# Side-chain swaps in a minibinder for a Streptomyces FHA domain-containing protein

The target was an FHA domain-containing protein from Streptomyces.

Target sequence: MSWSATIGPDRDYFMAMMQRSGPEAAGLNLPAYSPEQRRALTGNQITIGRRRHSTGDTPDIDLSVPPEDPGVSHQHAVLVQQPDGGWAVVDQNSTNGTTVNGSEEPIQPFVPIPLQDGDRVHVGAWTTITIRRG

Starting minibinder sequence: QKMSTAQLIMSLKYALIFRYNAIMQLNNKNISKEDREELEKEFEKAADRFISVFKEYMEKVAKEEKEKKKKQ

Co-folded model of the target and the binder:
Amino acid sequence: MSWSATIGPDRDYFMAMMQRSGPEAAGLNLPAYSPEQRRALTGNQITIGRRRHSTGDTPDIDLSVPPEDPGVSHQHAVLVQQPDGGWAVVDQNSTNGTTVNGSEEPIQPFVPIPLQDGDRVHVGAWTTITIRRG
Amino acid sequence: QKMSTAQLIMSLKYALIFRYNAIMQLNNKNISKEDREELEKEFEKAADRFISVFKEYMEKVAKEEKEKKKKQ
């Protein structure tokens, strides 16, 4: 049973964030082009965040790589493998929170939320990580 | 909202792992002043979250013991 993630800018999520954020978000733009990245989910944990340059701490899914998503925390979230072989997302008490499948309510920090094939994890200003099985 | 006992226990685990990773970075001799200050704030927030979750867990356990005694 193999799982993967695709990572990229999400116009619907970005537009929802812009509508909720008000004037403070003025000046943020959805990247005009960013190739969709694909990543096999292997091991027990896949970290999501932005590299902390002075310590060298680098997440597995590093959203400081251009186009950088400045709304993502250095240690934002982690995908964790469940005992049944599936995956869950854990928000690491991120500044801007983590949402799933277009929800307006962030998931609770540090609580694993199981994911299914096709689920969308939203972080930062525009980034969606879509989970796939098979 | 209200977490199950299992969710509370797992939340405590993940908050602790986060704090451990933060400490490892704070021990890096090359950490910048800016990153240290930011990471210290993140560490404190995670510690506050851990304490909050732990209190909720203890309250849940105490409530369940009271409910057992009422049904005796």

All structures here were computed, and every statement about binding is a prediction from a modelled interface rather than a measurement.

## Trial 1: E42L

The swap E42L left predicted binding essentially unchanged relative to the starting design, which served as the reference. Glu42, in the binder's second helix, had formed a salt bridge with the target's Arg52, whereas leucine only grazed the target's Asn93.

Contacts also shifted along the first helix: the binder's Met3, Gln7 and Met10 gained some, while Ser11 and Tyr14 lost some. The salt bridge may have been dispensable because the binder's Asp35 and Glu38 also paired with Arg52. The swap was not kept.

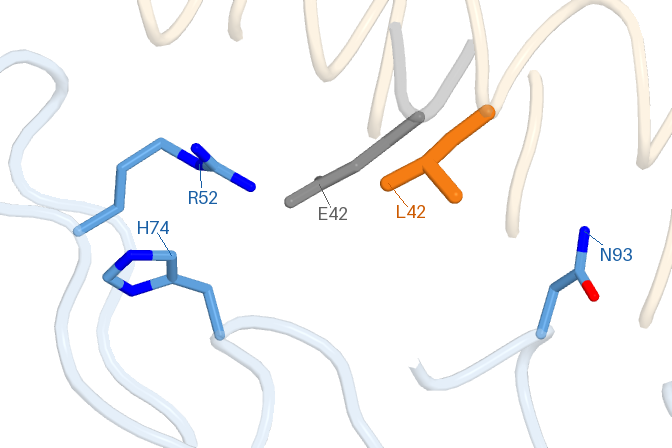
E42L is shown with the target's Arg52, His74 and Asn93, with the old side chain in gray, the new one in orange and target residues in blue. Dashes in these pictures mark polar contacts in a single prediction; the description keeps to bonds found in a majority of the models.

## Trial 2: N21F

Predicted affinity fell with N21F. Asn21, in the first helix, had made only marginal contact with the target's Gln75, and the larger phenylalanine did no more. The binder gained contacts elsewhere, including a hydrogen bond from its Gln25 to Gln75, so the contacts did not explain the decline. Possibly a hydrophobic ring was poorly suited to this polar edge. Asn21 stayed.

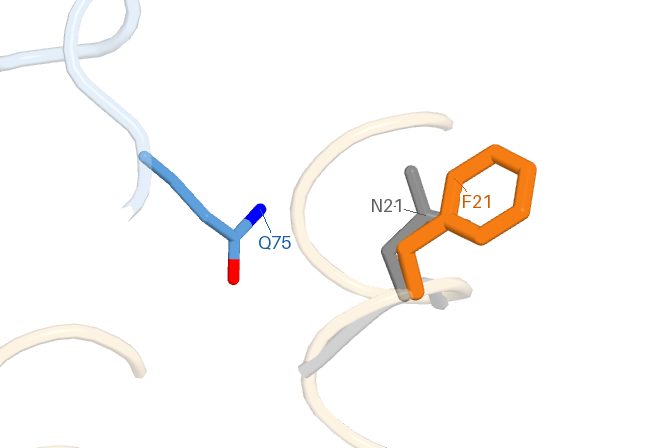
N21F is shown beside the target's Gln75.

## Trial 3: A22K

A22K reduced predicted binding. In the first helix, Ala22 had just brushed the target's Gln75. Lysine hydrogen-bonded to that residue, as did the binder's Gln25, but it also brought a positive charge close to the target's Arg52. Meanwhile, the binder's Gln25 and Asn28 lost contacts with the target's Thr55. Charge repulsion and a loosened hold on that loop probably outweighed the new hydrogen bonds, and the swap was dropped.

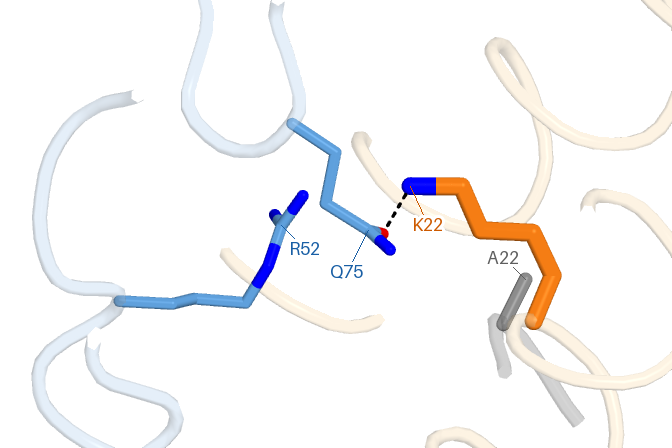
A22K is shown with the target's Arg52 and Gln75.

## Trial 4: D35T

With D35T, predicted affinity fell sharply. Asp35, in the second helix, had rested against the target's Arg52, formed a salt bridge with it, and hydrogen-bonded to both the side chain and the backbone of the target's Ser54. The variant could not be placed reliably on the target, so its contacts were unknown. Threonine, uncharged and branched near the backbone, presumably could not reproduce this network. The reference stood.

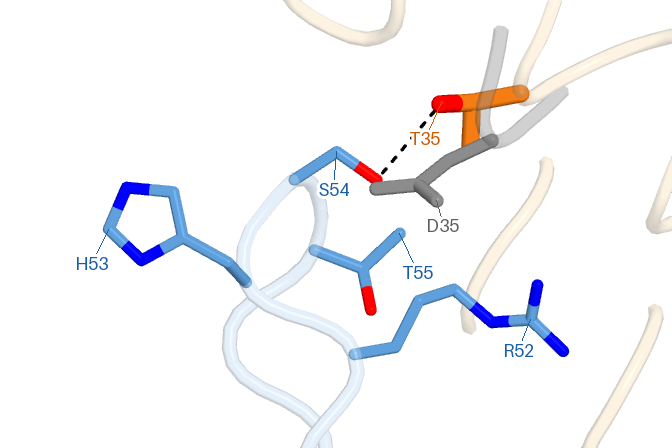
D35T is shown with the target's Arg52, His53, Ser54 and Thr55.

## Trial 5: K45Q

K45Q made no appreciable difference to predicted binding. Lysine and glutamine at this second-helix position both only skimmed the target's Asn93, which suggested that the positive charge contributed little. The binder's Asp35 lost its hydrogen bond to the backbone of the target's Ser54 at no evident cost. The swap was not carried forward.

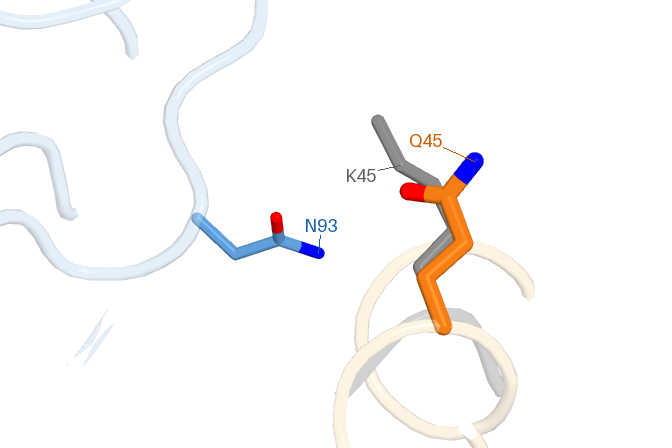
K45Q is shown next to the target's Asn93.

## Trial 6: D35E

Predicted binding was greatly reduced by D35E, and the swap was rejected. Glutamate retained the negative charge and added just one methylene group, yet this variant too yielded no trustworthy bound structure. Together with the threonine result, this suggested that charge alone was insufficient. The carboxylate probably had to sit at aspartate's exact reach to engage the target's Arg52 and Ser54 at once.

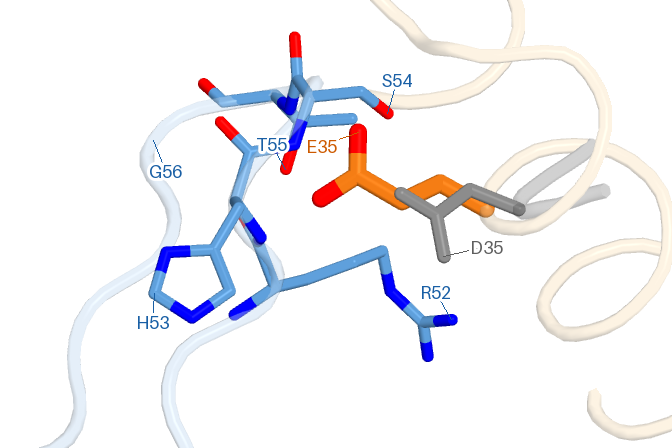
D35E, laid onto the earlier design's pose, is shown with the target's Arg52, His53, Ser54, Thr55 and Gly56.

## Trial 7: A46M

A46M caused a large fall in predicted affinity. Ala46, in the second helix, had lain against the target's Phe110. Methionine met the target's Gln92 instead, and the whole binder shifted.

The binder's Ser11 and Ala15 lost Phe110, and its Tyr14 lost the target's Pro112. New contacts with the target's Val78, Val80 and Gln82 did not compensate. The long side chain probably did not fit where alanine had, so Ala46 was retained.

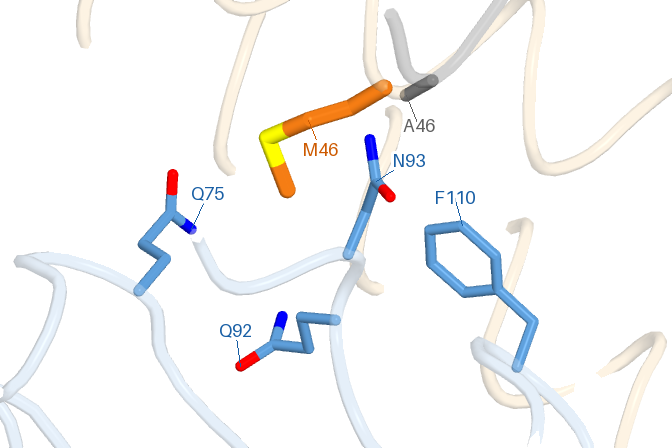
A46M is shown among the target's Gln75, Gln92, Asn93 and Phe110.

## Trial 8: F18L

Predicted affinity dropped steeply with F18L. From the first helix, Phe18 had spanned the target's Gln75, Gln92 and Phe110. Leucine reached Gln75 and Phe110 but not Gln92. The binder's Arg49 also lost contact with the target's Pro109, although its Glu42 gained a hydrogen bond to Gln75. A flat aromatic ring may have fitted this surface in a way that a branched aliphatic group could not. The swap was discarded.

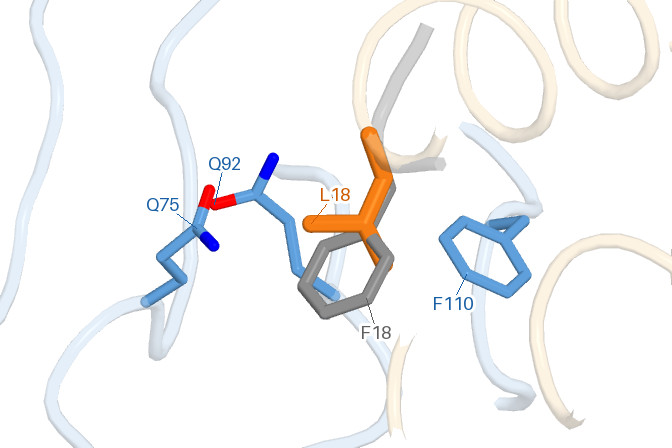
F18L is shown with the target's Gln75, Gln92 and Phe110.

## Trial 9: S11N

Under S11N, predicted binding was strongly reduced. Ser11, in the first helix, had touched the target's Phe110, and asparagine did the same, so the contacts offered no explanation. One possibility was that the larger amide crowded a close approach between the helix and the target's loop. The reference kept its serine.

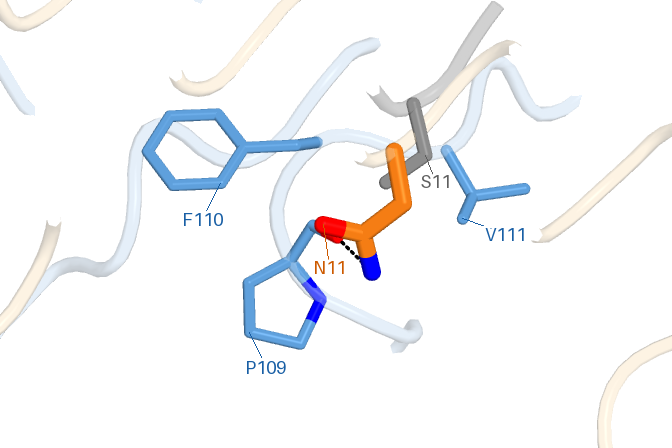
S11N is shown with the target's Pro109, Phe110 and Val111.

## Trial 10: A15I

A15I improved predicted binding. Both alanine and isoleucine at this first-helix position contacted the target's Phe110, but isoleucine offered more hydrophobic surface and probably covered the ring more fully. One turn away, the binder's Ser11 gained a hydrogen bond to the Phe110 backbone, while its Asp35 lost the one to the backbone of the target's Ser54.

Extra bulk near Phe110 had been costly at position 46 but was apparently accommodated here. The A15I design became the new reference.

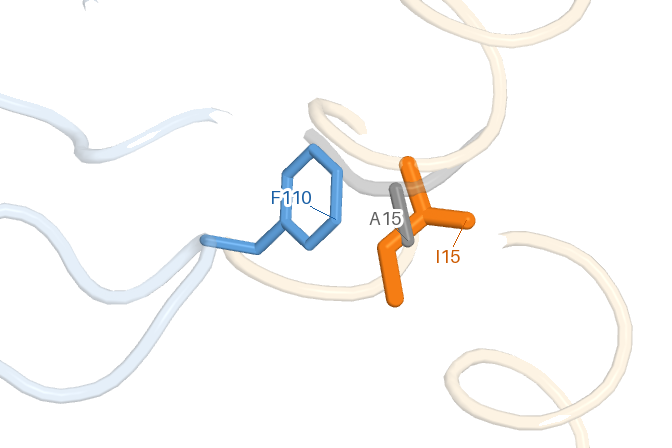
A15I is shown against the target's Phe110.

## Trial 11: F18A

F18A reduced predicted binding relative to the new reference. Alanine kept a contact with the target's Phe110 but no longer reached its Gln75 or Gln92, so removing the ring likely left part of the interface unfilled. The fall was smaller than with leucine, but the two swaps were made in different references and could not be ranked directly. Phe18 stayed.

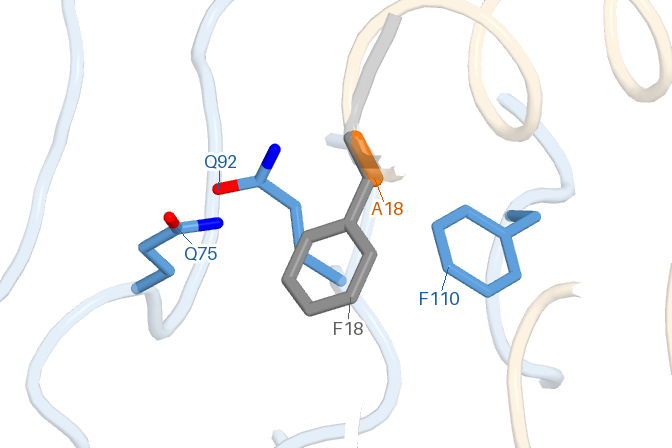
F18A is shown with the target's Gln75, Gln92 and Phe110.

## Trial 12: F18M

Predicted affinity also fell with F18M, which was not kept. Methionine preserved the contacts with the target's Gln75, Gln92 and Phe110, although the binder's Met10 lost touch with the target's Pro112. Reaching the same partners was therefore not enough. The leucine, alanine and methionine results were all consistent with a preference for the broad, rigid face of phenylalanine.

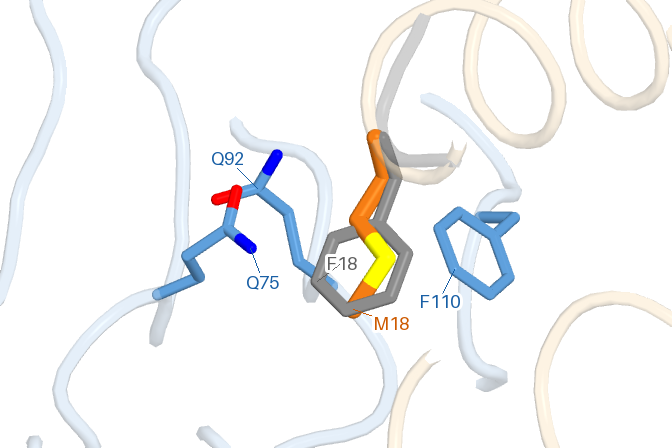
F18M is shown among the target's Gln75, Gln92 and Phe110.

## Trial 13: K45T

After K45T, predicted binding was about the same. Threonine, like lysine, made only a glancing contact with the target's Asn93. Neither length nor charge seemed to matter much at this peripheral position, and the reference was left as it was.

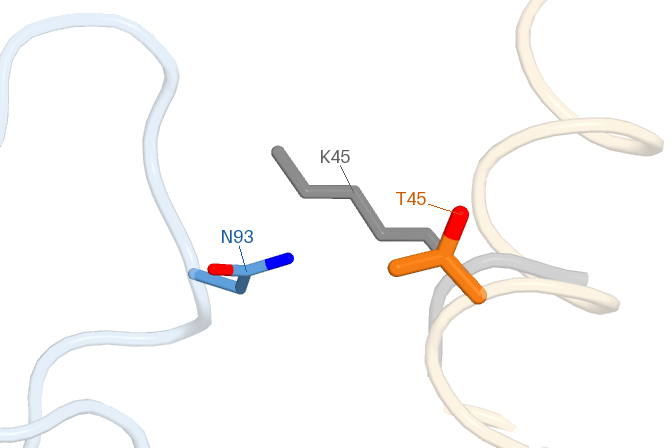
K45T is shown beside the target's Asn93.

## Trial 14: R49I

Predicted affinity rose with R49I. In the reference, Arg49 of the second helix had hydrogen-bonded to the backbone of the target's Pro109 and leaned on its Phe110. Isoleucine gave up the hydrogen bond, kept the Phe110 contact and added one with the target's Asn93. The binder's Met10 lost contact with the target's Pro112.

A compact hydrophobic group probably suited the aromatic ring better than a long, flexible, charged one, even at the price of a hydrogen bond. The A15I/R49I design became the reference.

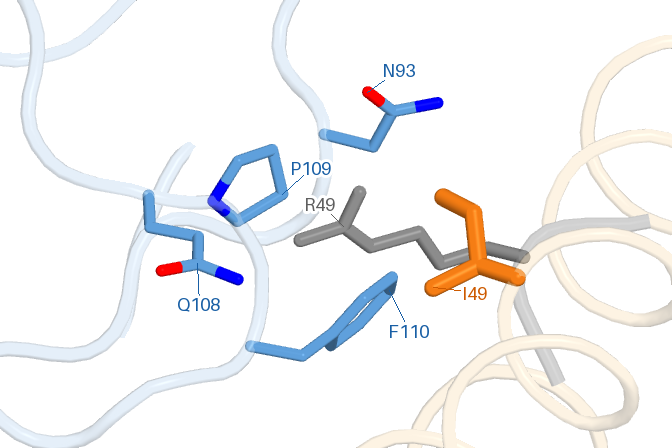
R49I is shown with the target's Asn93, Gln108, Pro109 and Phe110.

## Trial 15: K45Q

Tried in the A15I/R49I reference, K45Q again left predicted binding unchanged. This time glutamine turned lysine's faint contact with the target's Asn93 into a hydrogen bond, and the binder's Glu38 gained another with the target's His74. Hydrogen bonds at an interface's edge often do little more than replace bonds to water, which may explain the lack of benefit. Lys45 was retained.

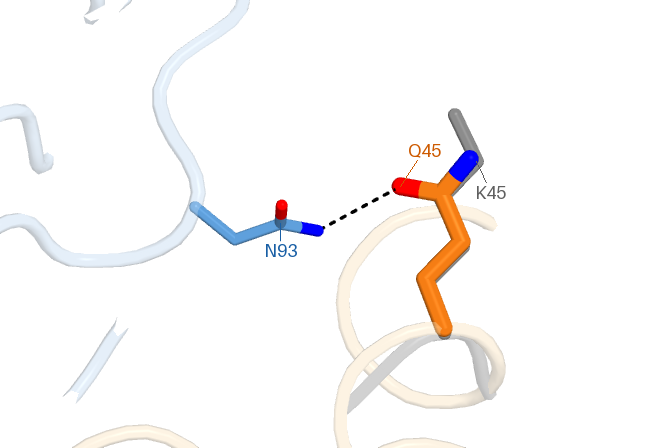
K45Q is shown with the target's Asn93.

## Trial 16: N30G

N30G had no clear effect on predicted affinity. Asn30, in the loop between the binder's helices, had been only just in contact with the target's Ser54, and glycine was no different. The side chain appeared to contribute little, and the swap was not adopted.

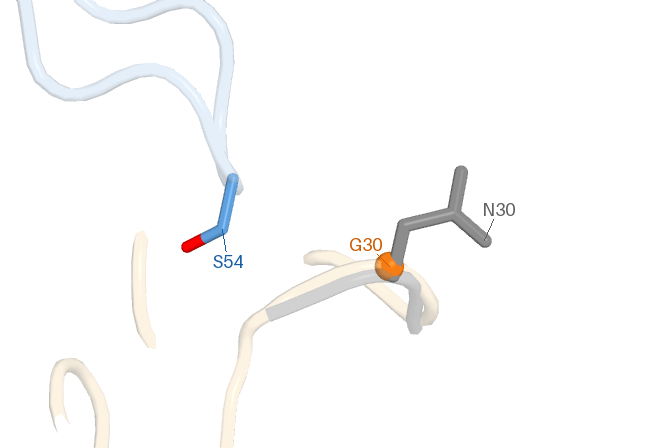
N30G is shown near the target's Ser54.

## Trial 17: S11A

Predicted binding held steady with S11A. Alanine replaced serine's hydrogen bond to the backbone of the target's Phe110 with a simple packing contact, and the binder's Met10 regained the target's Pro112. Set beside the asparagine result, this suggested that small size mattered more than the hydroxyl. It also made that hydrogen bond a less likely source of the gain from A15I. The reference kept Ser11.

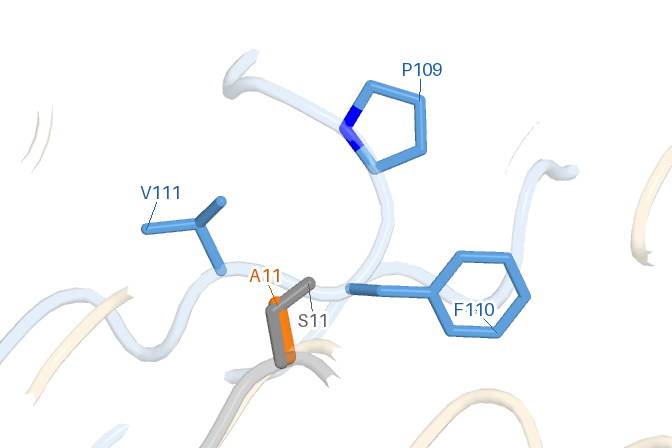
S11A is shown with the target's Pro109, Phe110 and Val111.

## Trial 18: N30Q

N30Q left predicted affinity about where it was. Glutamine, like asparagine, only grazed the target's Ser54, and a contact gained between the binder's Ala46 and the target's Phe110 brought no clear benefit. Position 30 had thus tolerated both removing and lengthening its side chain. The swap was not kept.

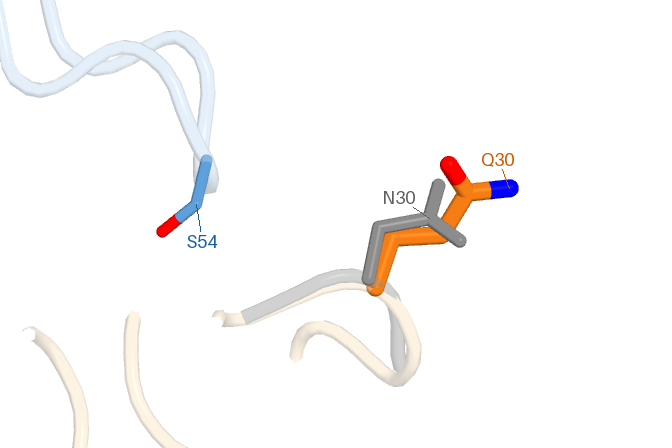
N30Q is shown beside the target's Ser54.

## The final design

The best design was A15I/R49I. Its predicted binding was improved over the start, and its interface was modelled with confidence.

Final sequence: QKMSTAQLIMSLKYILIFRYNAIMQLNNKNISKEDREELEKEFEKAADIFISVFKEYMEKVAKEEKEKKKKQ

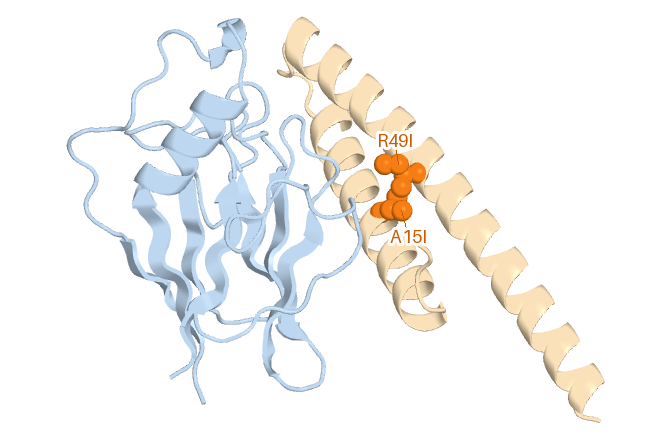
The whole final complex is shown with the target in pale blue, the binder in pale orange and the side chains that differ from the start as orange spheres.

## What this target wants from a binder

The predictions favored hydrophobic side chains fitted closely around the target's Phe110: isoleucine at binder positions 15 and 49, and phenylalanine at 18, which also reached the target's Gln75 and Gln92. Nearby, they favored small residues, with serine or alanine at 11 and alanine at 46. The binder's Tyr14 covered the target's Val80, Val90 and Pro112, though it was never swapped.

At the target's loop bearing Arg52, Ser54 and Thr55, the predictions favored aspartate at binder position 35, where neither threonine nor glutamate could substitute. The binder's Gln25, Asn28, Ile31, Ser32, Glu38 and Leu39 also held this loop but went untested. Glu42 could be replaced by leucine without predicted cost, and positions 30 and 45 tolerated every swap tried.

The predictions argued against extra bulk at 11 or 46, removing the ring at 18, adding one at 21, and placing a positive charge at 22 near the target's Arg52. Added hydrogen bonds did not reliably raise predicted affinity, and both gains came from isoleucines set against the target's Phe110.